The target is a DUF2190 family protein from Bacteria, and the sequence shown may be one domain of it: MSATFIHDGCYLDYTPPADVLAGAVVVLADALGITRRPIPAGTLGALAMEGVFDVARTPGGVIPQGTRLFWDAAGQRATLTGVDPVTAIANRTLGIAALDSPDTAVAIRVRLNHFG

The starting binder is a minibinder of 93 residues: SPSLEDLRRQLERVYRKMGQEAPPLPPEFLRRFRALSEEEQQEVLREQIRILEKLANARTDEEVQAAYREAARFKEKVARLFGESERRQREQQ

Predicted complex (target, then binder):
């Protein structure tokens, strides 16, 4: 075996190039992370790679628990749309809806980075 | 200059470079896209390819974020092109 345990991996080390507020969704290469505290530019901080978070959602429609969600980086919200129909750019998978979200909701509870 | 078919094939190749299949286009987008002039259609496809190649080649989160900022500006441009095209069609009727 060629692997050494370091830690559980709930968080990644992250040094942002600019100030990042708490609750920011950070797009990495193939994944997303969320800050839980502000991180000043050039300062070592942490990105949550799992957990349950409330994020802004696309307007309209009921979203049942367990629905796959994507991150609309341009709109800064969870969306049902895997590919932006205007730009043809695939959105990163955000996770799944942790609870039902009614059609009037402006936020949705998400279990981060569920790939199942 | 490349044909629309050449641009579509290039777009498919960029998606494959990213480990993905090119997604089917929504019917309403395709209808609005087909109403654009050929020059406008080529511009939309060239910009899609350029942005996707930036994402395919991105090595850092800053490069990814920059590409998404460009995509947001491009989305506004396309919405404007669609609106202008639809106005032209009504005036021709």
């Amino acid at each position: 075996m060629s692997a050494t345990f370091i830690h559980d991996g709930c968080y990644l080390d992250y040094t942002p190039p600019a100030d990042v507020l708490a609750g920011a969704v950070v797009v990495l290469a193939d994944a997303l992370g969320i800050t839980r505290r502000p991180i000043p530019a050039g300062t070592l901080g942490a990105l949550a790679m799992e957990g349950v978070f409330d994020v802004a959602r696309t307007p309209g429609g009921v979203i049942p628990q367990g629905t796959r969600l994507f991150w609309d980086a341009a709109g800064q919200r969870a969306t049902l749309t895997g590919v932006d129909p205007v730009t043809a750019i695939a959105n990163r998978t955000l996770g799944i809806a942790a609870l039902d979200s009614p059609d009037t909701a402006v936020a949705i509870r998400v279990r981060l980075n569920h790939f199942g | 200059s490349p044909s629309l078919e050449d641009l579509r094939r290039q777009l498919e190749r960029v998606y494959r470079k990213m480990g993905q299949e090119a997604p089917p286009l929504p019917p309403e987008f395709l209808r609005r896209f087909r109403a654009l002039s050929e020059e406008e259609q080529q511009e939309v496809l060239r910009e899609q390819i350029r942005i996707l190649e930036k994402l395919a080649n991105a090595r850092t989160d800053e490069e990814v974020q920059a590409a998404y900022r460009e995509a947001a500006r491009f989305k506004e441009k396309v919405a404007r092109l669609f609106g202008e095209s639809e106005r032209r069609q009504r005036e021709q009727q």

Every structure and every effect below is computed, not measured: each effect is read from how a structure prediction model scores the interface.

## Round 1: D61N

D61N ranked far better than the starting design and became the running best. Residue 61 opens the binder's helix 4. The model could not settle on a placement for the starting design, so D61 has no reliable contacts to compare. With the replacement a placement emerged, and N61 lay against the target's L28, in a loop that follows a strand. Asparagine is close to aspartate in size but carries no charge, so a plausible reading is that a neutral polar side chain suits this spot better than an acidic one.

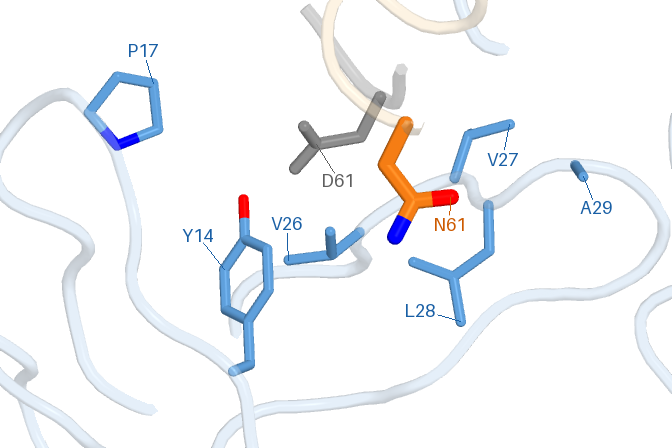
Close-up of D61N, with the old side chain in gray, the new one in orange and the target's Y14, P17, V26, V27, L28 and A29 in blue. The close-ups each come from a single predicted structure, whose polar contacts are dashed; the discussion ignores those that don't recur across predictions.

## Round 2: F29V/K75R

F29V and K75R were made together on the running best, and the pair ranked far worse, so neither was kept. F29, in the binder's helix 2, had rested against the target's V86, T87 and A88. The smaller V29 reached only the target's P85. K75, in helix 4, had paired its positive charge with the target's D72 and D84, and R75 kept both salt bridges while coming near the target's positively charged R77. Elsewhere, the binder's P26 lost V83, F74 lost I89 and F82 lost V86, though a few other contacts appeared. The loss of aromatic bulk at 29 may have contributed, but the pair cannot be separated here.

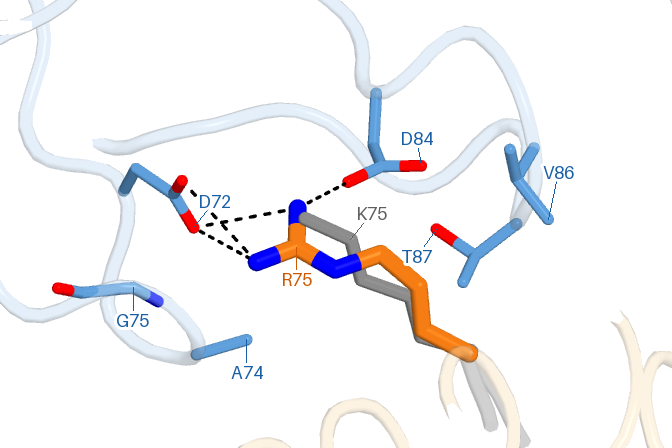
Close-up of K75R, with the target's D72, A74, G75, D84, V86 and T87.

## Round 3: P26A/E62M

The next pair, P26A and E62M, was predicted to be strongly deleterious, and the running best stayed as it was. P26 sits in the loop before helix 2, where it had touched the target's V83 and P85. E62, near the start of helix 4, had lain against the target's P17. The model gave no dependable placement for the variant, so there are no new contacts to read. Both replacements alter side chains that had been touching the target, which fits the result without showing which one mattered more.

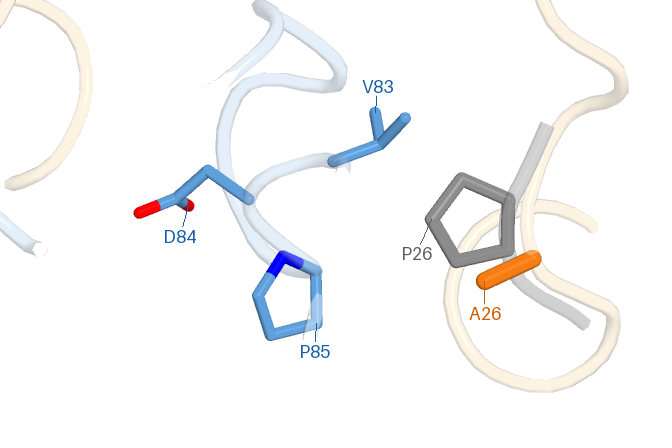
Close-up of P26A, the variant laid onto the earlier design's pose, with the target's V83, D84 and P85.

## Round 4: M18E/I49Y

M18E and I49Y together ranked better, and both were carried forward into a new running best. M18, in helix 1, had no lasting contact with the target. E18 formed a salt bridge with the target's R92 and a hydrogen bond to T93. Position 49, in helix 3, had no steady contact either before or after. The binder's L11 also gained V83 and A90, and V14 gained A90, while F29 lost V86 and Y68 lost its contacts with R92. An acidic side chain facing a basic one is a likely source of the predicted gain, but I49Y was never tested apart from it.

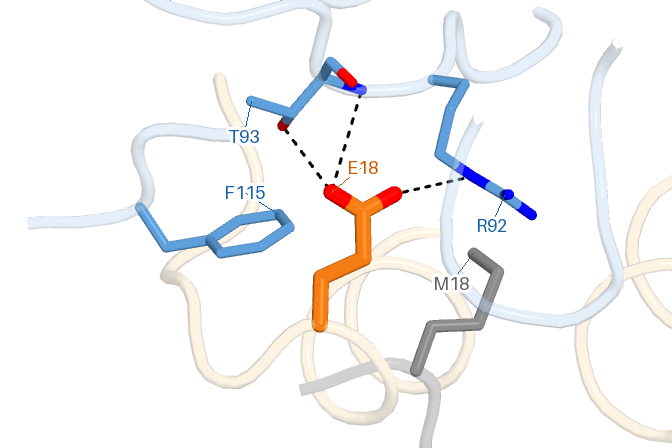
Close-up of M18E, the old binder laid onto the new pose, with the target's R92, T93 and F115.

## Round 5: Q20R/P26S

With Q20R and P26S in place, binding was predicted to be badly impaired, so the running best did not change. Q20, in the loop after helix 1, had made a hydrogen bond to the target's T93. P26 had again been touching the target's V83 and P85. The model found no reliable placement for the variant, and the fate of those contacts is unknown. Serine is smaller and more polar than proline, so it may be a poorer partner for V83 and P85. Q20R could equally have contributed.

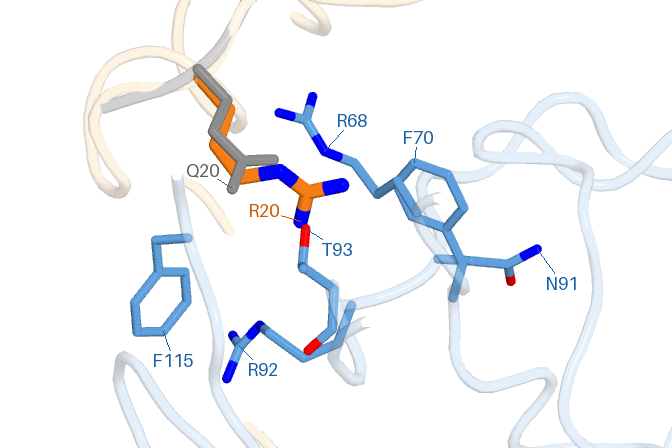
Close-up of Q20R, the variant laid onto the earlier design's pose, with the target's R68, F70, N91, R92, T93 and F115.

## Round 6: T60S/V64L

T60S and V64L, tried as a pair, ranked far worse and were dropped. T60, in the loop leading into helix 4, had only grazed the target's A29, and S60 lost even that. At 64, one helical turn beyond position 61, valine and leucine touched the same three target residues: V27, L28 and A29. Further away, the binder's V14 lost A90, E18 lost its hydrogen bond to T93, and Y15 exchanged G82 for V83. The extra bulk of leucine may have disturbed a close fit, but the contacts do not really account for so large a drop.

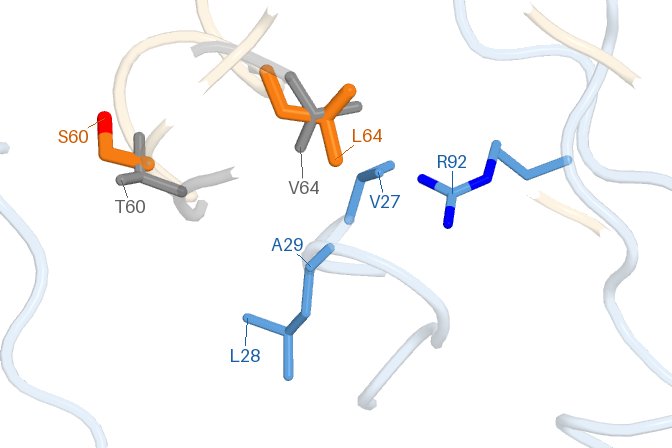
Close-up of V64L and T60S, with the target's V27, L28, A29 and R92.

## Round 7: L52I/K75M

L52I joined with K75M was predicted to be highly deleterious, leaving the running best in place. L52, in helix 3, had rested against the target's I89. K75 had held a salt bridge with the target's D84 while its chain lay along D84, V86 and T87. The variant had no trustworthy placement, so its contacts cannot be described. Methionine has no charge to offer D84, which probably counts against it, although the share owed to L52I is unknown.

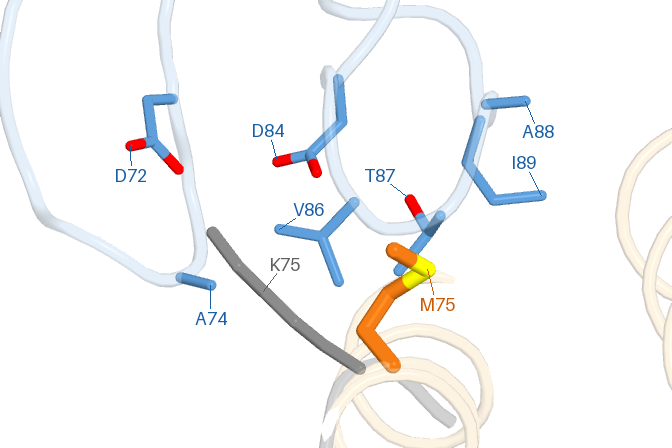
Close-up of K75M, the variant laid onto the earlier design's pose, with the target's D72, A74, D84, V86, T87, A88 and I89.

## Round 8: L11I/Y15F

The double replacement L11I/Y15F ranked better and became the new running best. Both positions are in helix 1. L11 had touched the target's V83 and A90, and I11 kept only V83. Y15 had made hydrogen bonds to the backbone of the target's G82 and N91. F15 gave those up, kept its contacts with G82 and A90, and added the target's F70. The binder's F29 lost T87. A ring without a hydroxyl group may be more at home beside F70, and that may outweigh the lost hydrogen bonds, but the two replacements were not tested separately.

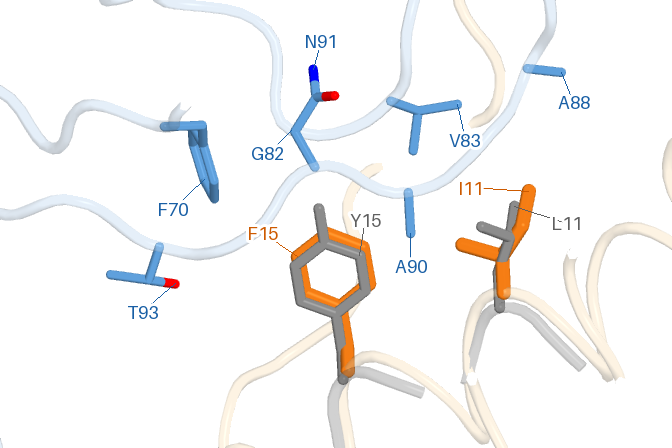
Close-up of Y15F and L11I, with the target's F70, G82, V83, A88, A90, N91 and T93.

## Round 9: P26I/N61M

P26I and N61M, introduced together, ranked far worse, and the running best was retained. P26 had been in contact with the target's V83 and P85. N61 had been lying against L28 and making a hydrogen bond to the backbone of A29. Once more the model could not place the variant dependably. Methionine cannot readily replace asparagine's hydrogen bond, which may be part of the problem. Isoleucine at 26 is greasy enough for V83 and P85, so the contacts alone do not say why it would fail, or whether it did.

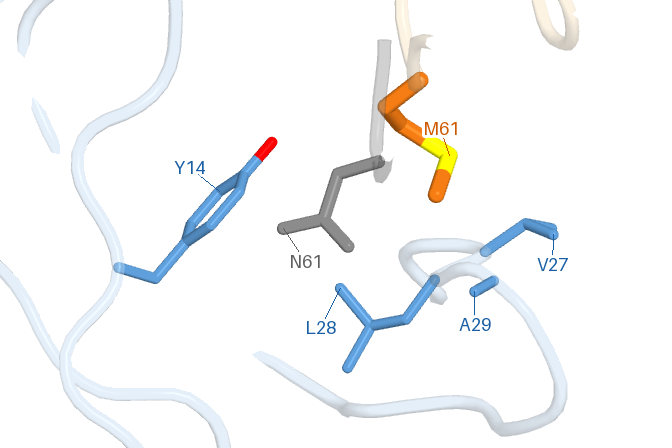
Close-up of N61M, with the target's Y14, V27, L28 and A29.

## Round 10: K75R

Tested alone, K75R was predicted to be neutral, and the running best was left unchanged. K75 had formed salt bridges with the target's D72 and D84 and lain along V86 and T87. R75 kept D84, V86 and T87, lost D72, and came close to the like-charged R77. The shared positive charge probably explains why the exchange cost so little. It also suggests that K75R was not the main trouble when it was paired with F29V, although the rest of the binder had changed since then.

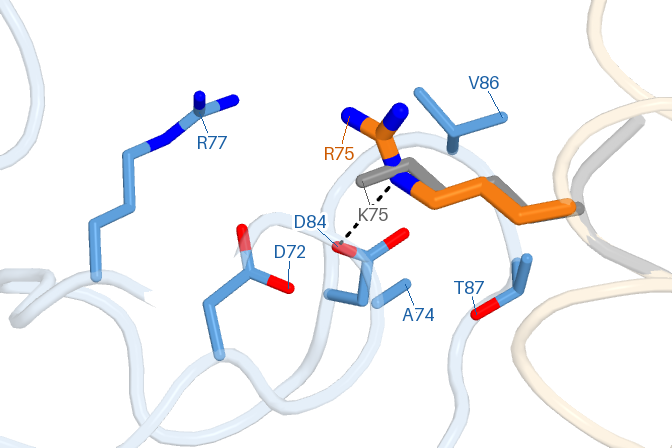
Close-up of K75R, with the target's D72, A74, R77, D84, V86 and T87.

## Round 11: F15D/N61S

F15D and N61S together were predicted to impair binding severely, and neither was kept. F15 had touched the target's F70, G82 and A90, whereas D15 had no lasting contact. S61 still met L28 but lost the hydrogen bond to the backbone of A29. The binder's I11 lost V83, V14 lost A90 and E18 lost its salt bridge with R92, while F29 regained T87 and Y68 regained R92. A small charged side chain is a poor substitute for an aromatic ring beside F70, which is probably one reason for the drop, with N61S a possible second.

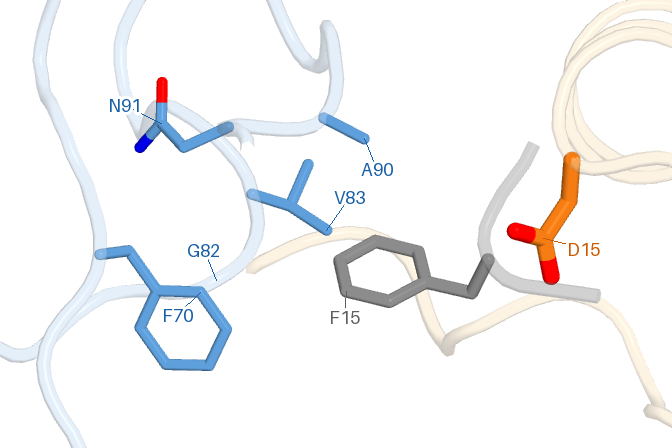
Close-up of F15D, with the target's F70, G82, V83, A90 and N91.

## Round 12: P26A

P26A, this time on its own, ranked worse, so P26 stayed. The proline had touched both V83 and P85 of the target, and the alanine reached only P85. With nothing else altered, the drop belongs to this position. Alanine's smaller side chain offers less surface to V83, which is the simplest explanation.

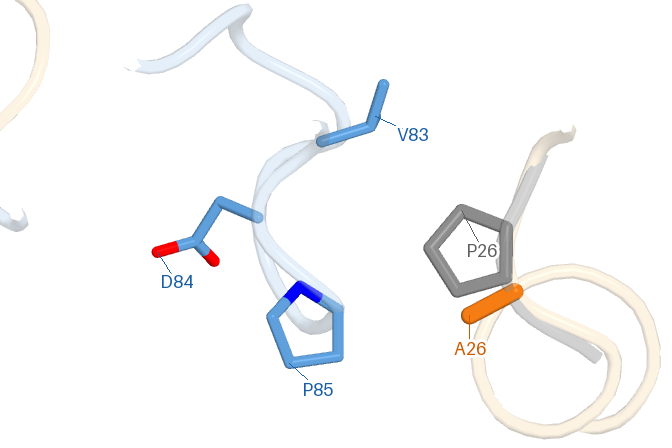
Close-up of P26A, with the target's V83, D84 and P85.

## Round 13: P26E/R59N

The pair P26E/R59N ranked far worse, and the running best held. E26 kept P85 but lost V83, the same change of contacts seen with alanine. R59, in the loop before helix 4, had only brushed the target's A29, and N59 did not hold even that. Glutamate brings a negative charge to a spot where proline had met nonpolar V83, and it also lies near the target's acidic D84. That may explain much of the drop, though R59N cannot be excluded.

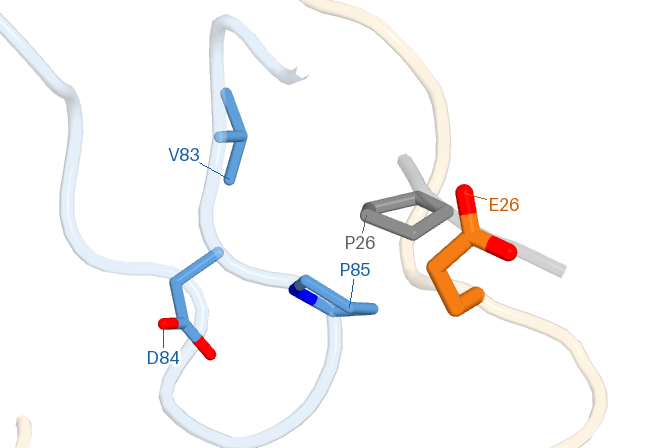
Close-up of P26E, with the target's V83, D84 and P85.

## Round 14: A79S

A79S ranked about the same as the running best and was not adopted. Position 79, late in helix 4, made only slight contact with the target's V86, and serine did likewise. The salt bridge between the binder's K75 and the target's D72 disappeared, with no visible penalty. One small side chain replaced another at the margin of the interface, so little change is unsurprising.

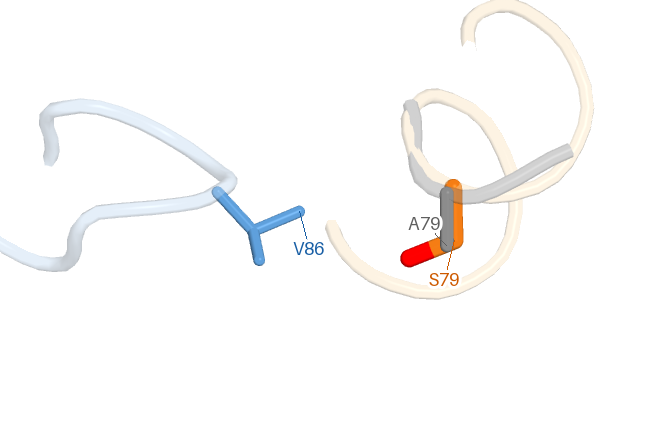
Close-up of A79S, with the target's V86.

## Round 15: K17V/N61V

K17V and N61V were predicted to be strongly deleterious as a pair, and the running best remained. K17, in helix 1, had formed a salt bridge with the target's D30, and V17 touched nothing steadily. V61 stayed against L28 but lost the hydrogen bond to the backbone of A29. Nearby, V64 lost V27 and L28, and Y68 lost its hydrogen bond to the backbone of R92. Both new side chains are nonpolar where the old ones had made polar contacts, a likely cause that the two positions may share.

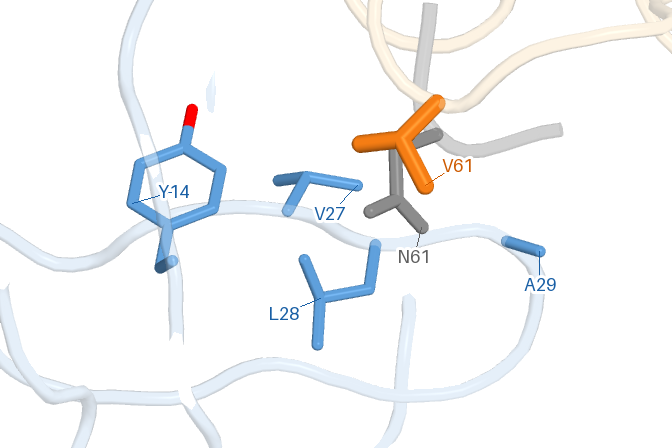
Close-up of N61V, with the target's Y14, V27, L28 and A29.

## Round 16: F74L

F74L was predicted to be neutral, and the running best was not replaced. F74, in helix 4, had rested against the target's T87, and L74 did the same. Both side chains are large and nonpolar, which may be all that this contact asks for.

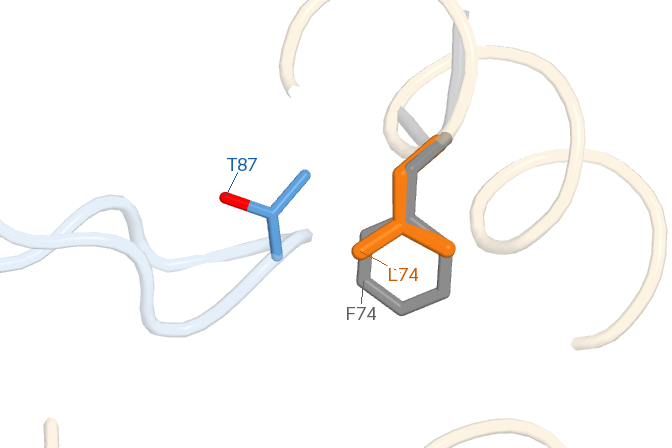
Close-up of F74L, with the target's T87.

## The final design

The overall best is the design reached with L11I/Y15F, which also carries D61N and M18E/I49Y. It ranked far better than the starting design, and its predicted placement is well defined: SPSLEDLRRQIERVFRKEGQEAPPLPPEFLRRFRALSEEEQQEVLREQYRILEKLANARTNEEVQAAYREAARFKEKVARLFGESERRQREQQ

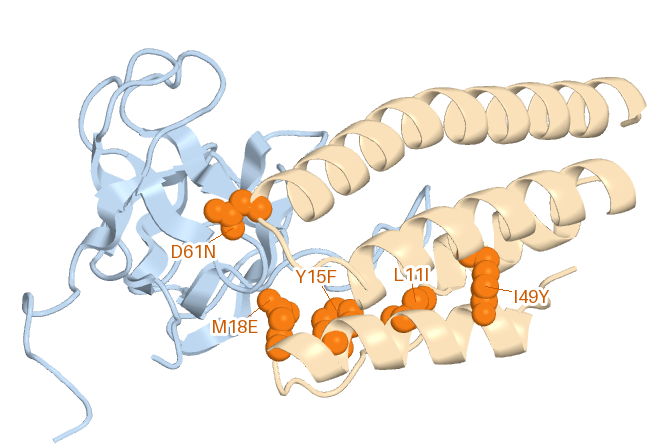
The whole final complex, with the target in pale blue, the binder in pale orange and the side chains that differ from the start as orange spheres.

## What this target wants from a binder

The predictions favor a binder that joins nonpolar contacts to a few well-placed polar ones. In helix 1, position 15 favors an aromatic side chain beside the target's F70, G82 and A90. Phenylalanine came with a gain and aspartate with a large loss, each alongside another replacement. Position 18 favors an acid facing R92, though that gain was shared with I49Y. K17, opposite the acidic D30, is best left positive, with the doubt that its only test also changed N61.

In the loop before helix 2, proline at 26 is the best-supported choice. Alanine alone was worse, and serine, isoleucine and glutamate all appeared in pairs that fell far. Nearby, F29 is worth keeping as a large aromatic, though its one replacement was also paired.

Helix 4 carries much of the interface. Asparagine at 61 is favored, meeting L28 and the backbone of A29. Aspartate ranked far lower in a direct comparison, and methionine, serine and valine all sat in losing pairs. Position 64 seems to prefer valine to leucine, again from a pair. Position 75 wants a positive charge near D84: lysine and arginine ranked alike, while methionine fell in a pair. Positions 74 and 79 tolerated similar side chains.

What the predictions advise against is uncharged side chains opposite D30 or D84, acidic ones beside F70 or V83, and trimming the proline that meets V83 and P85. They also favor testing replacements singly, since most of the large losses here came from pairs whose shares remain unknown.